# A nanobody against the COQ10 START domain protein of Ceraceosorus

The nanobody covers a largely hydrophobic surface of the Coenzyme Q-binding protein COQ10 START domain-containing protein from Ceraceosorus. A helical stretch rich in leucines and aromatic rings adjoins strands bearing methionine and tryptophan, with charged and nonpolar loop residues alongside. All structures and binding outcomes here come from computation, not experiment.

Target sequence: MTIAAPFRDLTATPNQPLSRVVFTSGTRVRIAAPREVVWRVITALDEYAEWNSTMRSFELDGAEAAPLREGAKGKMKWDDGSGKPMEVPELITKLADDAIQSTLAWQGLLLPSWLGIAERVQTVSTLPEEGAAACMVTNWESMSGPFAWIGYYLLGLQSKLDQGNATYCHDLKSRCEEVWGRERVV

Starting nanobody: QVQLQQSGGGLVQAGGSLRLSCAASGRTDDIEVMGWFRQAPGKEREFVGGINVESGPITYADSVRGRFTISRDDAKATVYLQMNSLKPEDTAVYYCATLNFTFFGGAFRVFIIWGQGTQVTVSS

Backbone model:
């Protein structure tokens, strides 16, 4: 697998200042497609089942046609083929499409805040020397609180997240480059 | 289902020692992590320390490191918290808990079962 440059440097998330982060699991991947194409794939959460081997869909709470937005709550459906699919309630904590960087973040809602926070961030950034030929996706999850301590010290959770993040980034890269290959021909 | 029964606790002078017990019953072969938490009046419940009962690692919160020790008796399905050099700020209701984690390629779910709680009071 050639996609991932893993990193574990402690990294803040929208709801977790750096000083509170216990550990980070991150991955960077270069994708040979324009930022706009990659961003479209990342934000089409209802189409994840077409390419994503573990995250299958995000279903917004209570609103059938509401657009994705900051503060939206919903359930992320997970199915890794183990026969036990699972739904995780999530809160969209950041959705921004700036000129040089696009950001999507969500926070898991399974835990009361005193037990911990787990929050995932994805950014799509321009690569100045590449123009529209490629962009960089940075995908990380940072955790804080007692749950993060238990996961880190007792359960090897960082390594498990590293594996999941690498798989995600591989799937994303493959999908985006396939989509771009089709669009270039048109 | 797992059930947790706590014992021990009580009143002790500062500098003293106490040992808390947490006995598990029911489907104890599914237990992965046993943890100790405490809650002082007017505060949120906080982590004290924990043990992975399958693989062995133990960790402690910084405020108790060096003073508290977690041990286990597998035959009795029991985890202990030995509390030494007790300080008035250690006064709290102490809870044991089981924590089971299910992991899905970047996501996780935790299932927690709590013991009933044991009061520890450390007087000056």
């Amino acid at each position: 697998m050639t996609i991932a440059a893993p990193f574990r440097d402690l990294t803040a998330t929208p709801n977790q200042p750096l000083s509170r982060v216990v550990f980070t699991s991150g991955t960077r991947v270069r994708i040979a497609a324009p930022r706009e194409v990659v961003w479209r794939v990342i934000t089409a959460l209802d189409e994840y089942a077409e390419w994503n081997s573990t995250m299958r869909s995000f279903e917004l709470d209570g609103a059938e046609a509401a657009p994705l937005r900051e503060g939206a709550k919903g359930k992320m459906k997970w199915d890794d083929g183990s026969g036990k699919p699972m739904e995780v309630p999530e809160l969209i904590t950041k959705l921004a499409d700036d000129a040089i960087q696009s950001t999507l973040a969500w926070q898991g809602l399974l835990l009361p805040s005193w037990l911990g926070i787990a929050e995932r961030v994805q950014t799509v950034s321009t690569l100045p020397e590449e123009g529209a030929a490629a962009c960089m996706v940075t995908n990380w999850e940072s955790m804080s609180g007692p749950f993060a301590w238990i996961g880190y010290y007792l359960l090897g959770l960082q390594s498990k997240l590293d594996q999941g993040n690498a798989t995600y980034c591989h799937d994303l890269k493959s999908r985006c480059e396939e989509v771009w290959g089709r669009e270039r021909v048109v | 289902q797992v059930q947790l029964q706590q014992s021990g606790g009580g009143l002790v002078q500062a500098g003293g020692s106490l040992r808390l017990s947490c006995a598990a019953s029911g489907r104890t072969d599914d237990i992965e992590v046993m943890g100790w938490f405490r809650q002082a009046p007017g505060k949120e419940r906080e982590f004290v320390g924990g043990i992975n009962v399958e693989s062995g690692p133990i960790t402690y919160a910084d405020s108790v490191r060096g003073r508290f020790t977690i041990s286990r008796d597998d035959a009795k399905a029991t985890v202990y918290l030995q509390m030494n050099s007790l300080k008035p700020e250690d006064t709290a209701v102490y809870y044991c808990a089981t924590l089971n984690f299910t992991f899905f390629g970047g996501a996780f779910r935790v299932f927690i079962i709590w013991g009933q709680g044991t009061q520890v009071t450390v007087s000056s």

Numbering runs sequentially along each chain, with no antibody scheme. The binder's CDR1 and CDR2 loops meet the target's helical Y153, L154 and L155, its framework touches target W114 and L115, and CDR3 reaches from target F147 to W78 and M86. Each mutant is built on, and compared with, the working design, the best one so far.

## CDR3 and CDR1 along the helices

If the binder takes on F101L/F108Y, its engagement with the target is predicted to improve. The smaller L101 keeps target F147 and L155 but releases I150, while Y108 keeps target F147 and leaves A118 and M143. Binder V33 and T59 pick up target L154 and W149, respectively. The binder may settle better against the helices, though neither swap can be credited alone. Both are carried forward.

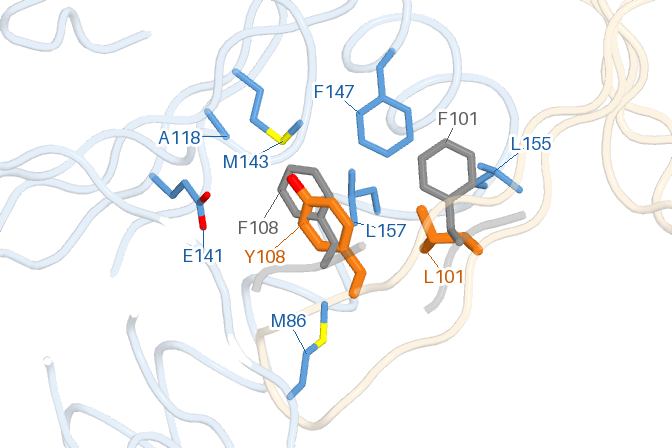
F108Y and F101L, with old side chains in gray, new ones in orange, and target residues including M143, F147 and L155 in blue. Only one of the repeated predictions is pictured each time, with dashes for its possible hydrogen bonds; the text counts only contacts that most of the models share.

Modelled binding after E32D/F103M improves, and this mutant becomes the working design. The shorter D32 only grazes target L155, while the flexible M103 holds target L157 and K160 but gives up L161. These thinner contacts do not explain the gain.

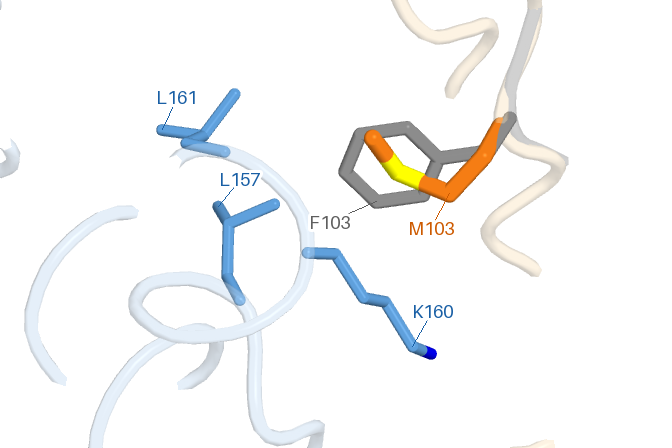
F103M beside target L157, K160 and L161.

## CDR1 and CDR2 around target L154

The V33L/I51L mutant is expected to associate far less readily than the working design. L33 meets target I150, L154 and L155 as valine does, and position 51 stays peripheral. However, binder T59 loses its hydrogen bond to target W149, and binder L99 leaves target I150. One or both leucines may disturb the fit of neighbouring loops.

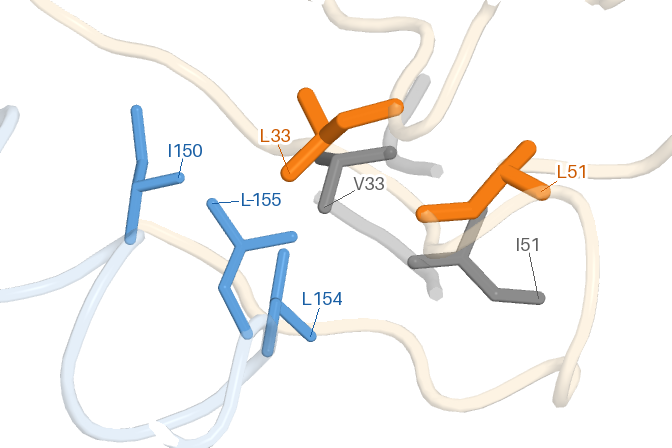
V33L and I51L with target I150, L154 and L155.

With G50K/T59L/G105L, engagement is predicted to be severely impaired, and no reliable bound arrangement emerges. Leucine cannot supply the threonine hydroxyl's bond to target W149. The two glycines, lying near target L154 and near T54 and D80 respectively, may also leave little room for side chains.

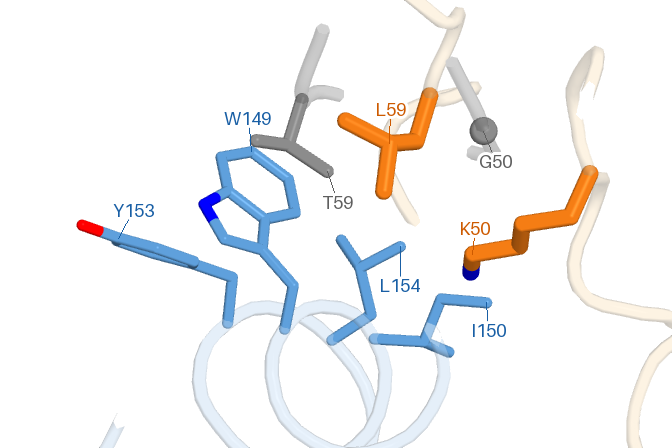
T59L and G50K with target W149, I150, Y153 and L154.

## CDR3 between the strands and target F147

Computed binding after F104Y/G105D/Y108W deteriorates sharply. Yet Y104 lies against target W78 and M86, D105 gains a hydrogen bond to target T54 and a salt bridge to R120, and W108 extends from target F147 to L111, A118 and M143. The losses include binder M103 against target K160 and binder W114 against target W114. The contacts offer no clear explanation, although crowding or the cost of burying a charge could contribute.

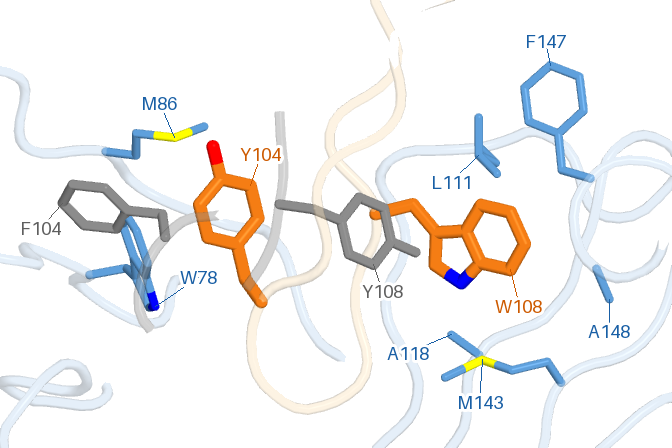
Y108W and F104Y near target W78, M86, M143 and F147, with the old binder laid onto the new pose.

The T59D/Y108D mutant is predicted to associate much less readily, and it cannot be placed on the target with confidence. In the working design, T59 rests on target Y153 and L154, and Y108 on target F147. Carboxylates would probably shed water there with little compensation.

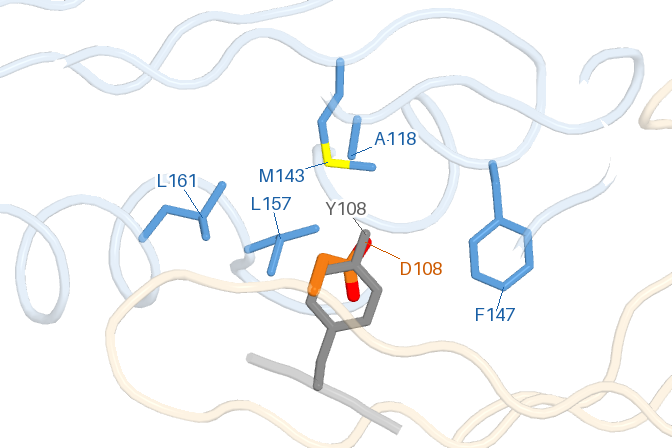
Y108D with target A118, M143, F147, L157 and L161.

If the binder takes on Y108R/V110N, its engagement is expected to suffer greatly, and its placement is again uncertain. Both original side chains touch target F147. Positive charge paired with a polar amide appears to suit this nonpolar patch no better than negative charge.

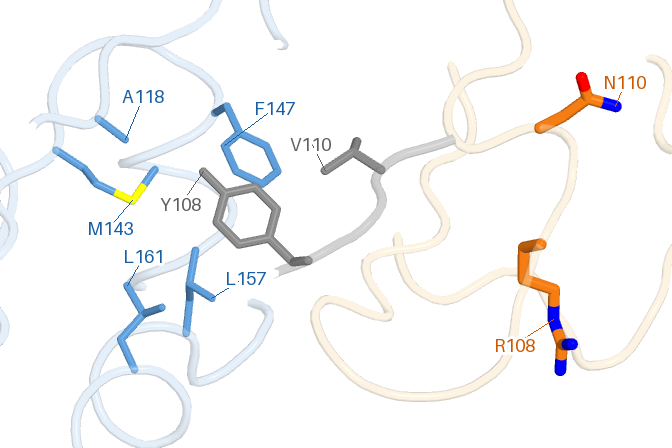
Y108R and V110N laid onto the earlier design's pose, near target M143, F147 and L161.

Predicted binding after V33T/F104Y falls steeply. T33, shaped like valine but polar, loses target I150, and the bond from binder T59 to target W149 disappears. Y104 keeps target M86 and adds P85 and a hydrogen bond to the K84 backbone, without rescuing the mutant. Either swap could be responsible.

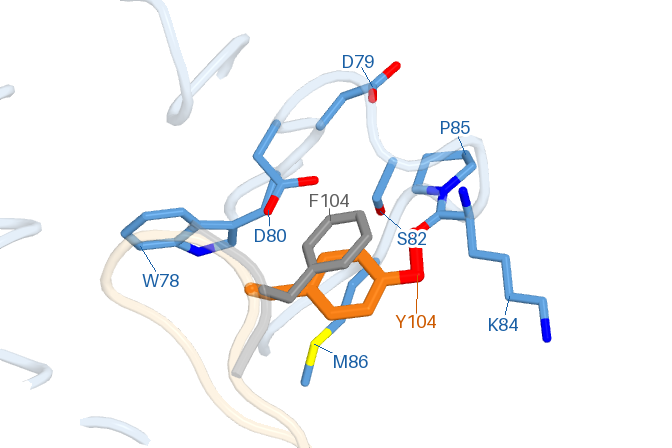
F104Y beside target W78, K84, P85 and M86.

## CDR3 around target W78, M86 and L110

The F104V/A107G/R109D mutant is predicted to associate more readily, and all three swaps enter the working design. V104 leaves target K84 for W78, D79 and D80 while retaining M86. G107 loosens alanine's contact with target W78, and D109 touches target M86 as arginine does. Binder Y108 gains target L161, and binder V110 gains target L110, suggesting that the remodelled loop seats its hydrophobic residues better.

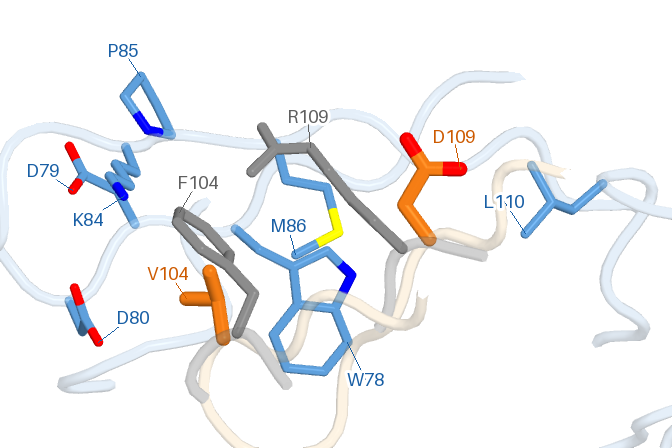
F104V and R109D with target W78, D79, D80, M86 and L110.

With M103V/D109W, engagement is expected to be preserved. V103 keeps target K160 but loses L157, and W109 trades target M86 for L110. The backbone of binder G106 gains a hydrogen bond to target R120, while binder Y108 exchanges target L161 for A118. Gains and losses seem to cancel, and neither swap is kept.

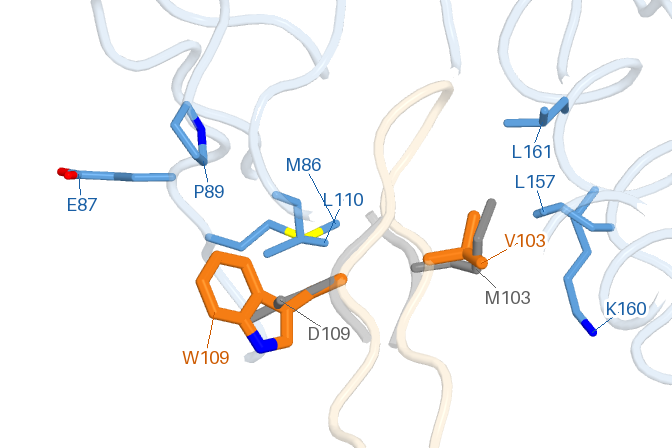
M103V and D109W with target M86, L110, L157 and K160.

Modelled binding after M103I/D109S remains comparable, leaving the working design unchanged. I103 likewise retains only target K160, and S109 merely brushes target M86 and L110. Since aspartate, tryptophan and serine all appear in similarly rated designs, binder position 109 seems permissive.

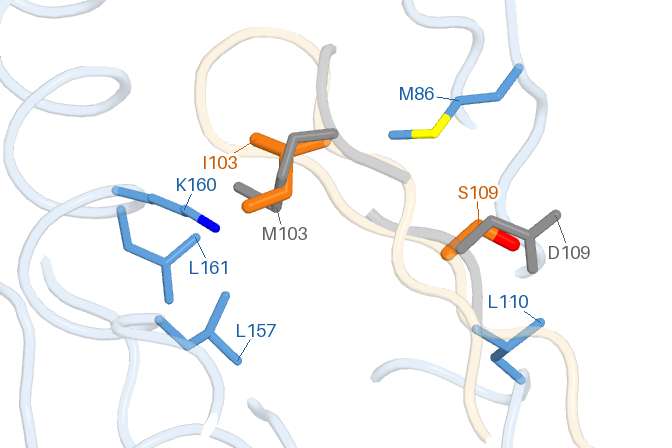
M103I and D109S near target M86, L110, L157 and K160.

The L99F/G107L/Y108F mutant is predicted to associate about as readily as the working design, and is not adopted. F99 keeps target F147 and I150, and L107 spreads over target M76, K77, W78, M86 and V88. F108 loses target F147 but retains L110, M143 and L161. The added packing brings no net benefit, and the tyrosine hydroxyl looks dispensable in this combination.

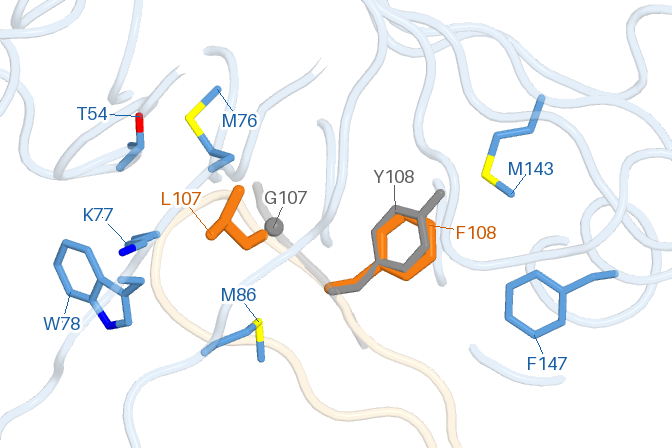
Y108F and G107L with target M76, W78, M86, M143 and F147.

If the binder takes on G105R/Y108D, its computed engagement is greatly impaired. Neither new residue holds a stable contact, so the ring's packing against target L110, M143, F147 and L161 is gone. The binder shifts, with its D32 leaving target L155 and its R45 leaving target W114. Loss of a hydrophobic anchor is a plausible cause, though replacing the flexible glycine may matter too.

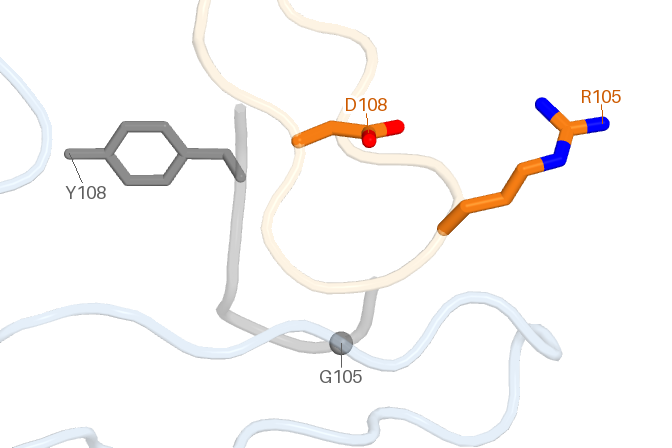
Y108D and G105R, with the old binder laid onto the new pose and no target residues drawn.

Predicted binding after T102V/Y108V deteriorates. Position 102 stays at the margin of target M86, while V108 only skims the patch that tyrosine presses against. Valine has suitable chemistry but is probably too short.

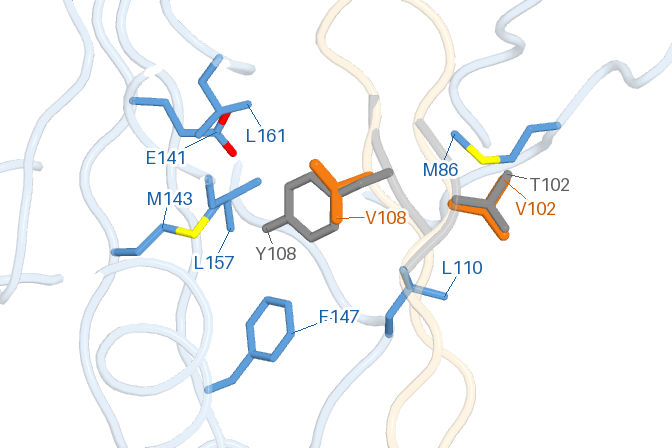
Y108V and T102V with target M86, L110, M143, F147 and L161.

## The helical face from target W149 to K160

The T59R/M103N mutant is expected to associate less readily than the working design. R59 still lies on target Y153 and L154 but lacks the hydrogen bond to W149, and N103 loses target L157. Valine and isoleucine also lose that contact in mutants with comparable predictions, so asparagine's polarity or the swap at 59 is the likelier cause.

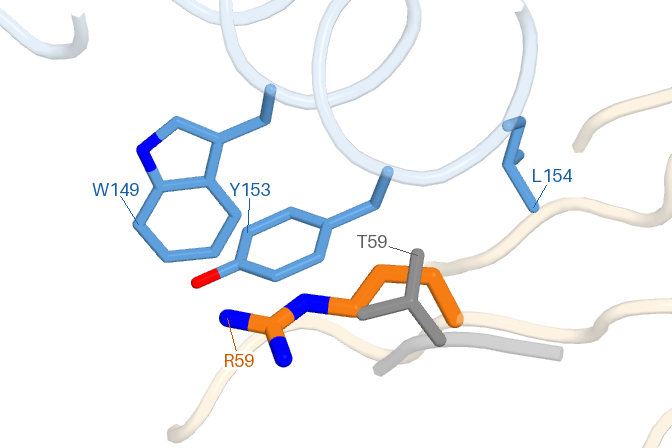
T59R beside target W149, Y153 and L154.

## The whole interface

The best design carries E32D/F101L/F103M/F104V/A107G/F108Y/R109D and is predicted to bind far better than the starting nanobody, with a confidently modelled interface.

Final sequence: QVQLQQSGGGLVQAGGSLRLSCAASGRTDDIDVMGWFRQAPGKEREFVGGINVESGPITYADSVRGRFTISRDDAKATVYLQMNSLKPEDTAVYYCATLNLTMVGGGYDVFIIWGQGTQVTVSS

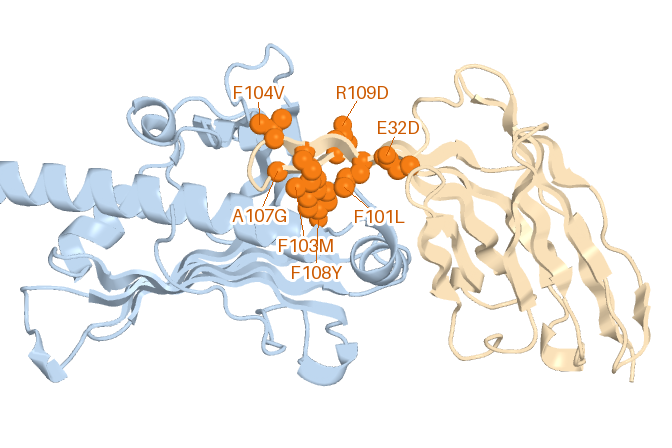
The final complex, with the target pale blue, the binder pale orange, and side chains that differ from the start as orange spheres.

The predictions favor well-fitted hydrophobic packing, although swaps always come in combination and single-position lessons remain inferences. Binder position 108 does best with tyrosine or phenylalanine, supported by nonpolar L99 and V110 around target F147. Along the helices, the favored binder residues are valine at 33, a hydrogen-bonding threonine at 59, leucine at 101 and a medium-sized nonpolar side chain at 103. Compact valine suits 104, while 107 and 109 tolerate variety.

Predicted binding is weaker in mutants that put charge, valine or tryptophan at 108, tyrosine at 104 or asparagine at 110, and in those that replace binder V33, T59 or G105. An extra hydrogen bond or salt bridge is no assurance of a better prediction on this surface.